The target is a putative bacterial endonuclease: MFIVYILHSEKLNKYYCGQTQNMEHRLLQHNSGQGNYTSKGMPWVKIIDFKCLDRAEAMSLERKIKKRGIERYLSDK

Starting antibody Fv (heavy chain H: and light chain L:, each numbered sequentially; target residues take no prefix): VH: QITLKESGPTLVKPTQTLTLTCTFSGFSGGLAGQKGSWIRQPPGKALEWLASILPLNTKFYNPSLKSRLTVTKDTSKNQVVLTMTNMDPVDTATYYCARMDNDYFDYWGQGTLVTVSS VL: DIQMTQSPSSLSTSVGDRVTITCRASQDISKYLAWYQQKPGKAPKLLIYDASKLQSGVASRFSGSGSGTDFTFTISSLQPEDVATYFCQQAWSNLYTFGQGTKLEIK

Co-folded model of the target and the binder:
């Protein structure tokens, strides 16, 4: 199982999209300063996640979200 | 004490637009960080999810009803508002607002019965 | 759209009996399932989330199990106050859907 997630940083007023097999662990990593980009925007808040059965589905969805633009993808819902 | 309360008309004529308001009370930090949803239940029938509004004004709608639904959030009044256009007798139902924790509905309002009749 | 099908549609049994209700999803939803209790004239109450986790303040006679497509809700010993309709809900998709409900009555 894979999770495609969207985070937001109030500090940067920026969205971030990624994927993981463990959402709780991944969110903790982002908020402990372990990412080059995301360390500048702590704290990050998860806005939404999408559960995917396999890696192919998760990669396709993440690509779709990033191609559309994260904020624009969320507003289309 | 966390509470949600629905308010709005209980009788609507066919083709009219329904507007329902849900007031969130007792949440630390108010409505801004909360996830709100609208769910309806026709008499004796299953629950049907209608719409959700998430932080930062992110909105999700039931695809079968999306063209008729609008959900908005007024954080200054701690209110979530549902608008449903072109009402029909089949839309007669009890309408609930609910708070979402993750993807589950952990707090519900008492519900309001909306009857659509000539 | 993920369809949730409950069985049975209604059930009549005695106080103290073990009650079992099932819910089937039209696709694999992993553990992302909730159970709700709805008493007549009242809003639903969340009992079980993530298929098997008991919501705070819910009696331990209620339990849930399952993963994938097949899920079970159990009342270990039926009490008079458990007369209600019970619904499952999938939380895999954020386009939420509910089962049609199981009406539980006491003989």

All structures here are computed, so every effect on binding is a prediction rather than a measurement.

## H:F60W

H:F60, in CDR-H2, lies against I48, F50 and K77 of the target. With tryptophan here, the mutant ranks worse, and the starting design remains the parent. The model cannot place the mutant reliably, but the larger double ring may be too bulky for this spot.

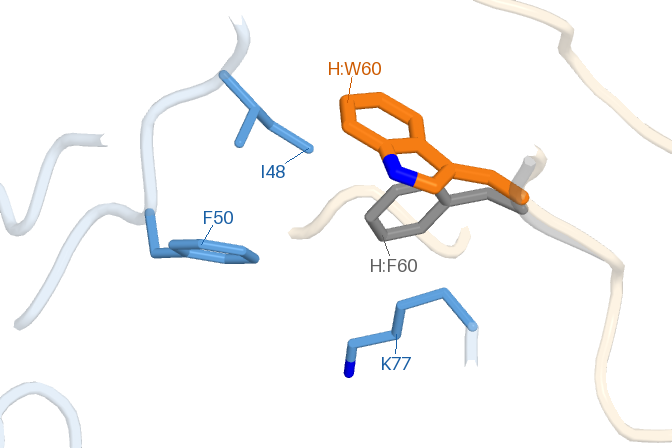
H:F60W overlaid on the parent's pose, with the old side chain in gray, the new one in orange and target residues I48, F50 and K77 in blue. Dashes in these pictures mark polar contacts in a single prediction; the description keeps to bonds found in a majority of the models.

## H:L54K

This mutation puts lysine in place of a CDR-H2 leucine that rests on target I48. Predicted binding is far weaker, and no trustworthy pose emerges. A likely reason is the cost of pressing a charged group against a hydrophobic side chain.

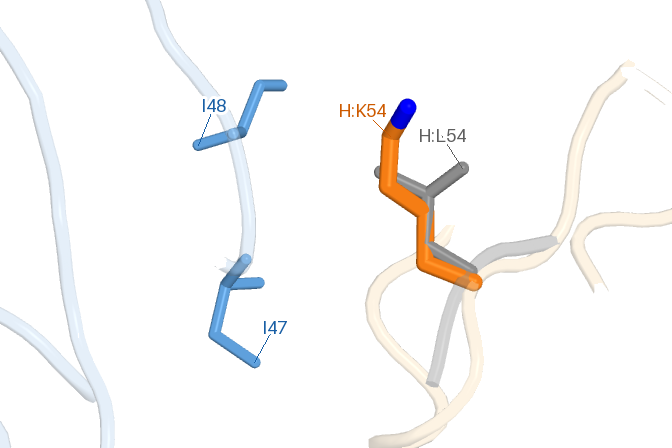
H:L54K overlaid on the parent's pose, near target I47 and I48.

## L:W92F

In CDR-L3, L:W92 covers target M1, K51, C52 and L53. The phenylalanine mutant is more likely to bind, by the model, and becomes the parent. Its ring gives up M1 but keeps K51, C52 and L53, which suggests that a compact aromatic fits this stretch more comfortably.

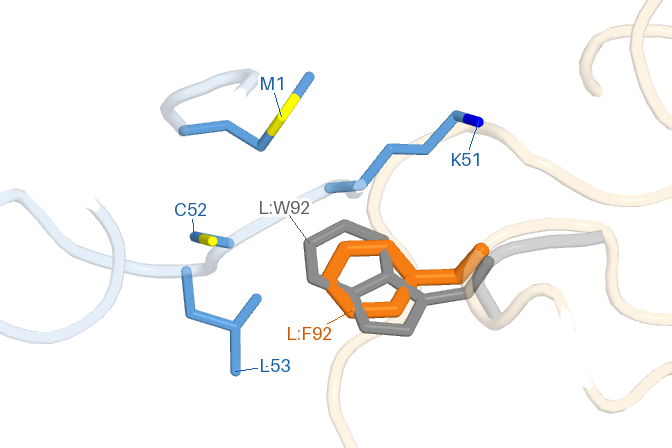
L:W92F with target M1, K51, C52 and L53.

## H:T58V

H:T58 in CDR-H2 contacts L74 on a target helix, and valine swaps its hydroxyl for a methyl group. The mutant ranks better, so the mutation is carried forward. H:V58 retains L74 and also meets I47. Since the shape hardly changes, the gain probably comes from offering these aliphatic neighbors a fully nonpolar surface.

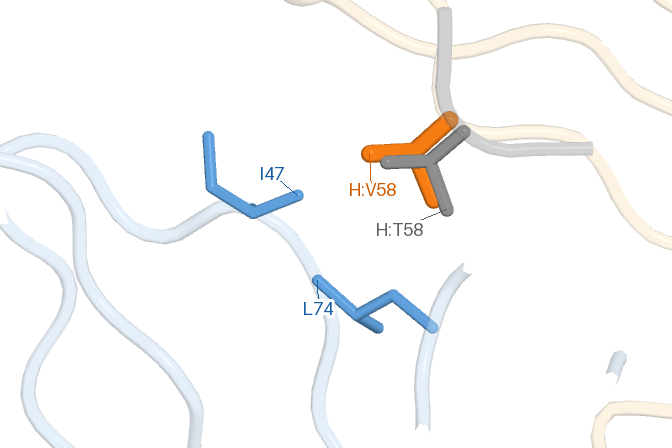
H:T58V with target I47 and L74.

## H:L31S

Serine replaces a CDR-H1 leucine that has no consistent contact with the target. Predicted binding is essentially unchanged, and the parent keeps leucine. Serine finds no lasting partner either, so size and polarity seem to matter little here.

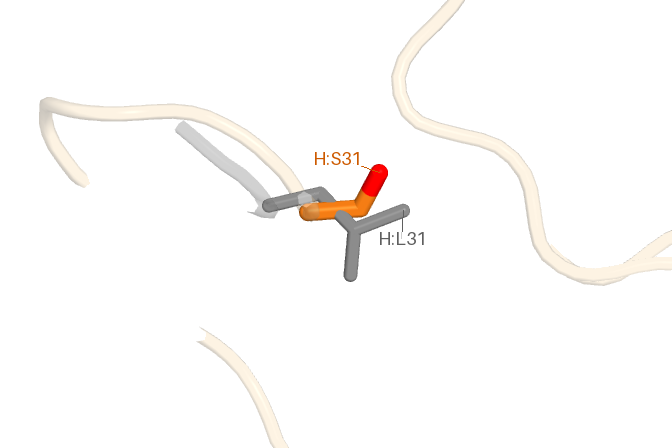
H:L31S, with no target residue near enough to draw.

## L:L95F

L:L95 sits in CDR-L3 without steadily engaging the target. With phenylalanine there, the design ranks about the same, and the parent stands. The ring grazes K77, and neighboring L:N94 gains a hydrogen bond to the backbone of target D49, but these additions bring no evident benefit.

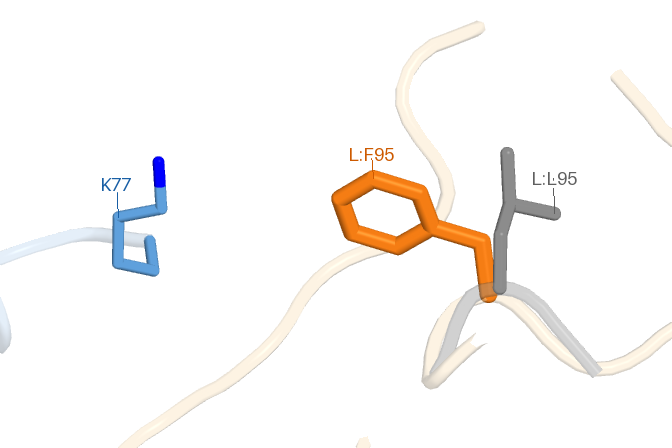
L:L95F beside target K77.

## L:F92S

This mutation trades the ring lying on target K51, C52 and L53 for a small polar side chain. By the model, the mutant is less likely to bind. Serine only brushes M1 and K51. L:N94 again bonds to the D49 backbone, which apparently cannot make up for the lost packing.

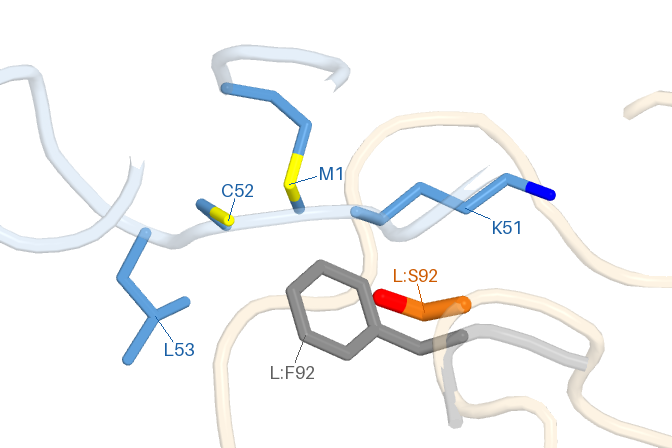
L:F92S with target M1, K51, C52 and L53.

## L:F92Y

Tyrosine adds a hydroxyl to the same ring over K51, C52 and L53. Predicted binding weakens, so phenylalanine stays. L:Y92 hydrogen bonds to the K51 backbone and still lies against K51 and L53, but loses C52. Accommodating the hydroxyl may pull the ring out of its preferred position.

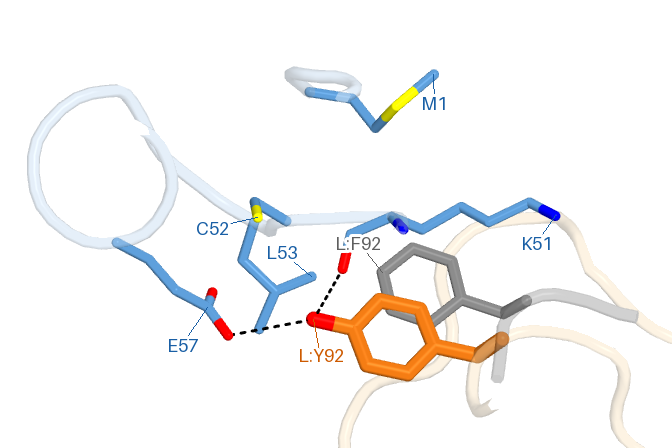
L:F92Y with target M1, K51, C52, L53 and E57.

## H:N102Q

H:N102 in CDR-H3 makes glancing contact with target K46, and glutamine lengthens it by a methylene. The ranking hardly moves, and the mutation is not kept. Glutamine has no persistent target contact, suggesting that the touch on K46 contributes little.

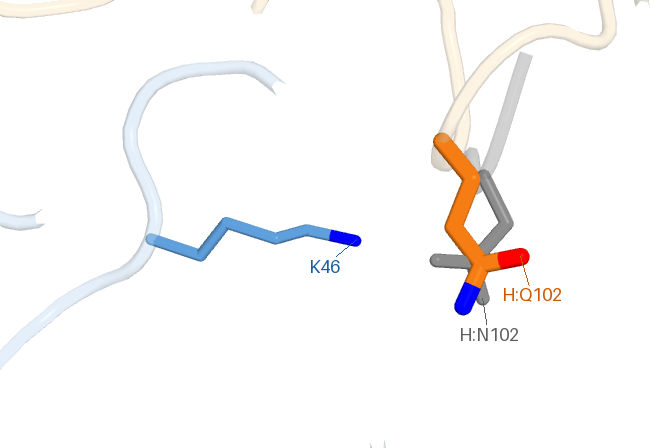
H:N102Q near target K46.

## H:L54W

Here the leucine against target I48 becomes tryptophan. This mutant ranks far worse than the parent. Without a dependable pose there are no new contacts to read, though the broad, rigid indole may simply lack room. Being hydrophobic does not appear to be enough at this position.

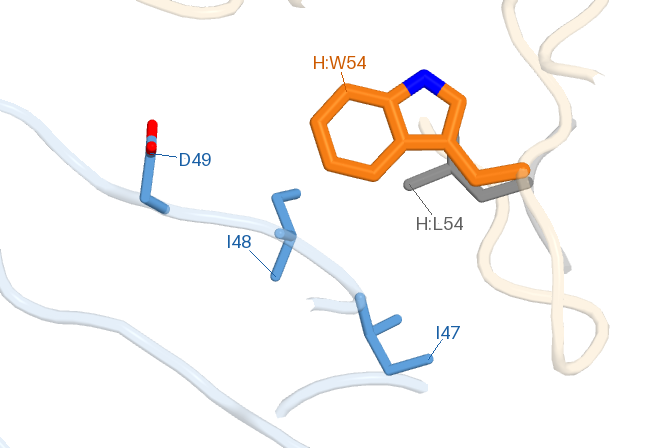
H:L54W overlaid on the parent's pose, near target I47, I48 and D49.

## H:F60L

In the current parent, H:F60 rests only on target I48. Changing it to leucine strengthens predicted binding, and this mutant becomes the parent, with L:F92 and H:V58 already in place.

Leucine keeps I48, while the backbone of L:A91 loses a hydrogen bond to target K51, so the contacts do not explain the gain. Taken with the tryptophan result, it suggests that a smaller, more adaptable hydrophobic side chain sits more easily here.

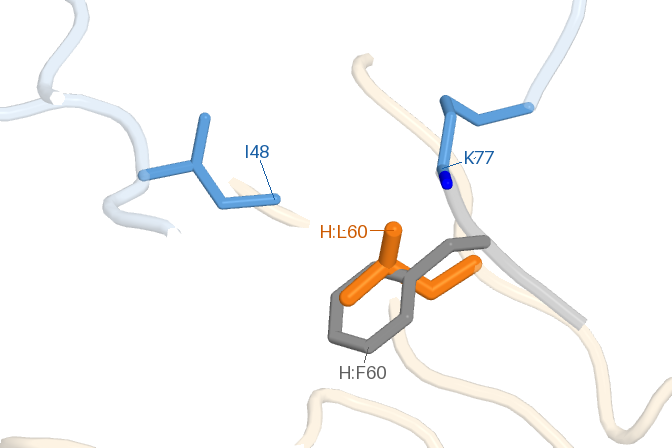
H:F60L with target I48 and K77.

## H:L54V

Valine shortens the side chain that H:L54 extends to target I48. The design ranks worse, and leucine is retained. H:V54 loses I48 and merely skims I47, so it is probably too short to fill the space.

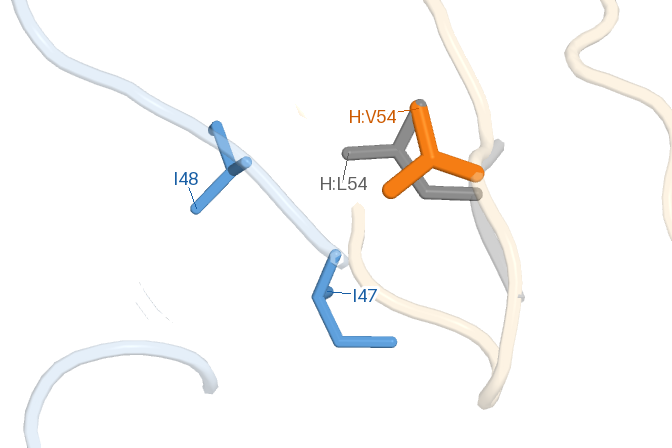
H:L54V with target I47 and I48.

## H:L54Y

The same leucine on I48 now becomes tyrosine. The mutant is about as likely to bind as the parent, by the model, and does not replace it. Tyrosine preserves the I48 contact, while hydrogen bonds appear between the L:A91 backbone and K51, and between L:N94 and the D49 backbone. Set beside lysine, tryptophan and valine, this suggests that the site accepts an uncharged side chain long enough to reach I48 but narrower than an indole.

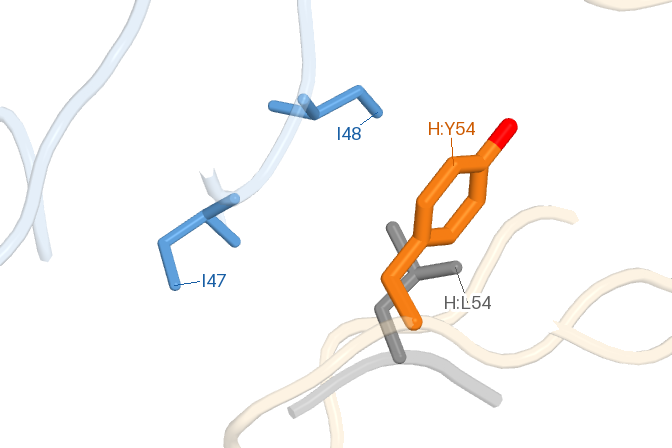
H:L54Y with target I47 and I48.

## L:A91P

Proline replaces a CDR-L3 alanine that lightly touches target K51. Predicted binding is much weaker. Although proline settles against K51, adjacent L:F92 loses C52. Proline restricts the backbone and removes its amide hydrogen, so it may reshape the loop that positions the phenylalanine.

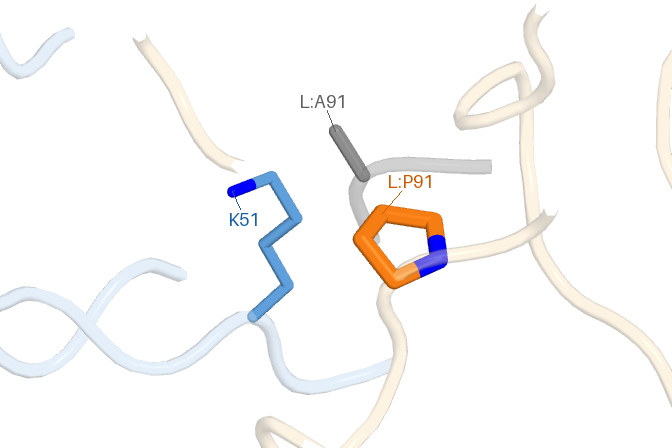
L:A91P beside target K51.

## L:A91Q

The alanine at the edge of K51 changes to the longer, polar glutamine. This one ranks level with the parent, which keeps alanine. L:Q91 hydrogen bonds to K51 through its own backbone. Since a larger side chain is tolerated, backbone geometry is a likelier explanation than bulk for the proline result.

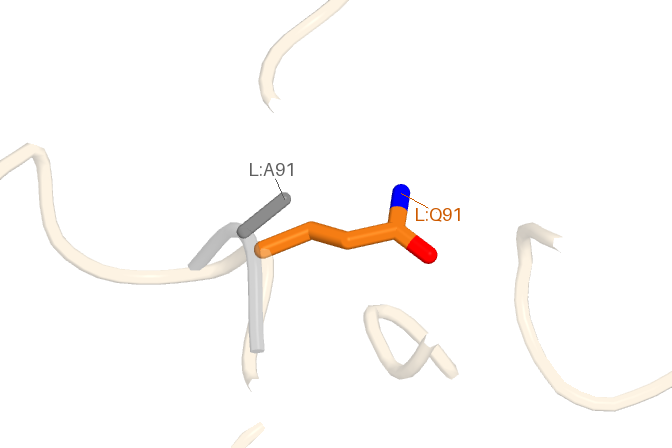
L:A91Q, with no target residue close enough to be shown.

## L:F92Y in the H:L60 background

Tyrosine again replaces the phenylalanine on K51, C52 and L53, this time in a parent carrying H:F60L. Once more the mutant ranks worse. It bonds to the K51 backbone and keeps K51 and L53 at the expense of C52, supporting the idea that the hydroxyl disturbs the ring's fit.

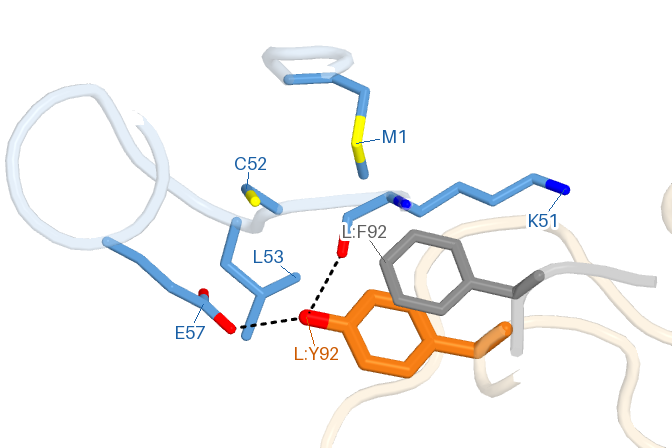
L:F92Y among target M1, K51, C52, L53 and E57.

## H:L56I

H:L56 in CDR-H2 nestles against the target's H8, Y15 and I47, and isoleucine moves its branch point closer to the backbone. There is no appreciable change in predicted binding, so the parent is retained. Isoleucine meets the same residues, and the patch seems to accept either shape.

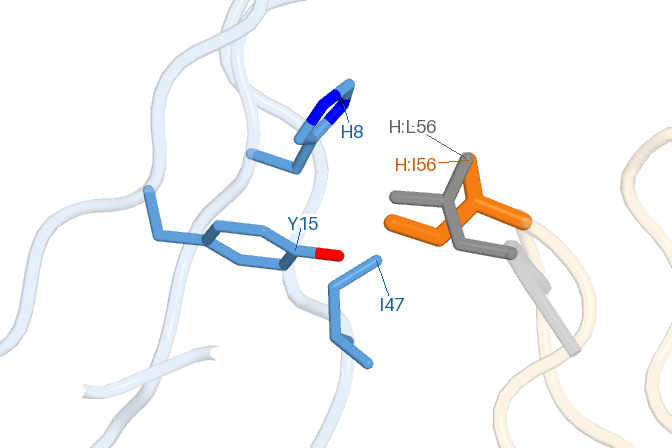
H:L56I with target H8, Y15 and I47.

## The overall design and the target's preferences

The best design of the series is L:W92F + H:T58V + H:F60L. It ranks far better than the start, and its interface is predicted with moderate confidence.

Its sequence: VH: QITLKESGPTLVKPTQTLTLTCTFSGFSGGLAGQKGSWIRQPPGKALEWLASILPLNVKLYNPSLKSRLTVTKDTSKNQVVLTMTNMDPVDTATYYCARMDNDYFDYWGQGTLVTVSS VL: DIQMTQSPSSLSTSVGDRVTITCRASQDISKYLAWYQQKPGKAPKLLIYDASKLQSGVASRFSGSGSGTDFTFTISSLQPEDVATYFCQQAFSNLYTFGQGTKLEIK

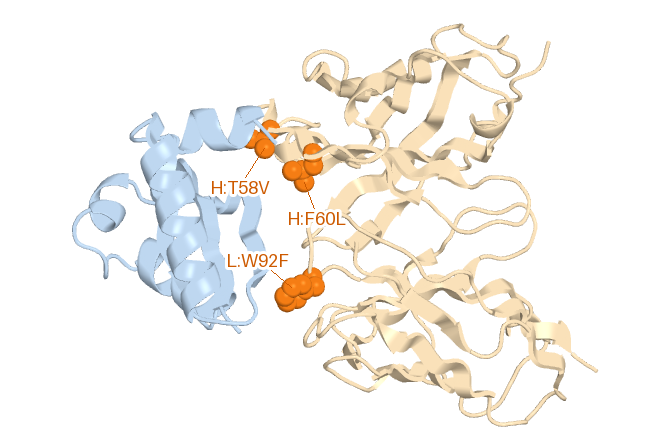
The whole final complex, with the target in pale blue, the binder in pale orange and the side chains that differ from the start as orange spheres.

The predictions favor a CDR-H2 that presents medium-sized nonpolar side chains around target I47 and I48. H:L54 and H:L60 both rest on I48, H:L56 covers H8, Y15 and I47, and H:V58 bridges I47 and L74. Tyrosine is an acceptable alternative at H:54, as is isoleucine at H:56, while valine is preferred to threonine at H:58 and leucine to phenylalanine at H:60.

On the light chain, the model prefers phenylalanine at L:92, lying across target K51, C52 and L53. Around it, L:Y32 contacts M1 and K51, and L:D28 contacts L53. H:D103 forms a salt bridge with K51 despite sitting near the like-charged D49, and framework residue H:K66 hydrogen bonds to the backbone of D76 and K77. These supporting positions are not mutated in the series, so their importance is untested.

The predictions argue against lysine, tryptophan or valine at H:54, tryptophan at H:60, proline at L:91, and serine, tyrosine or tryptophan at L:92. Extra hydrogen bonds appear in several mutants without lifting the ranking, so what the model seems to reward most on this surface is nonpolar packing of well-matched size.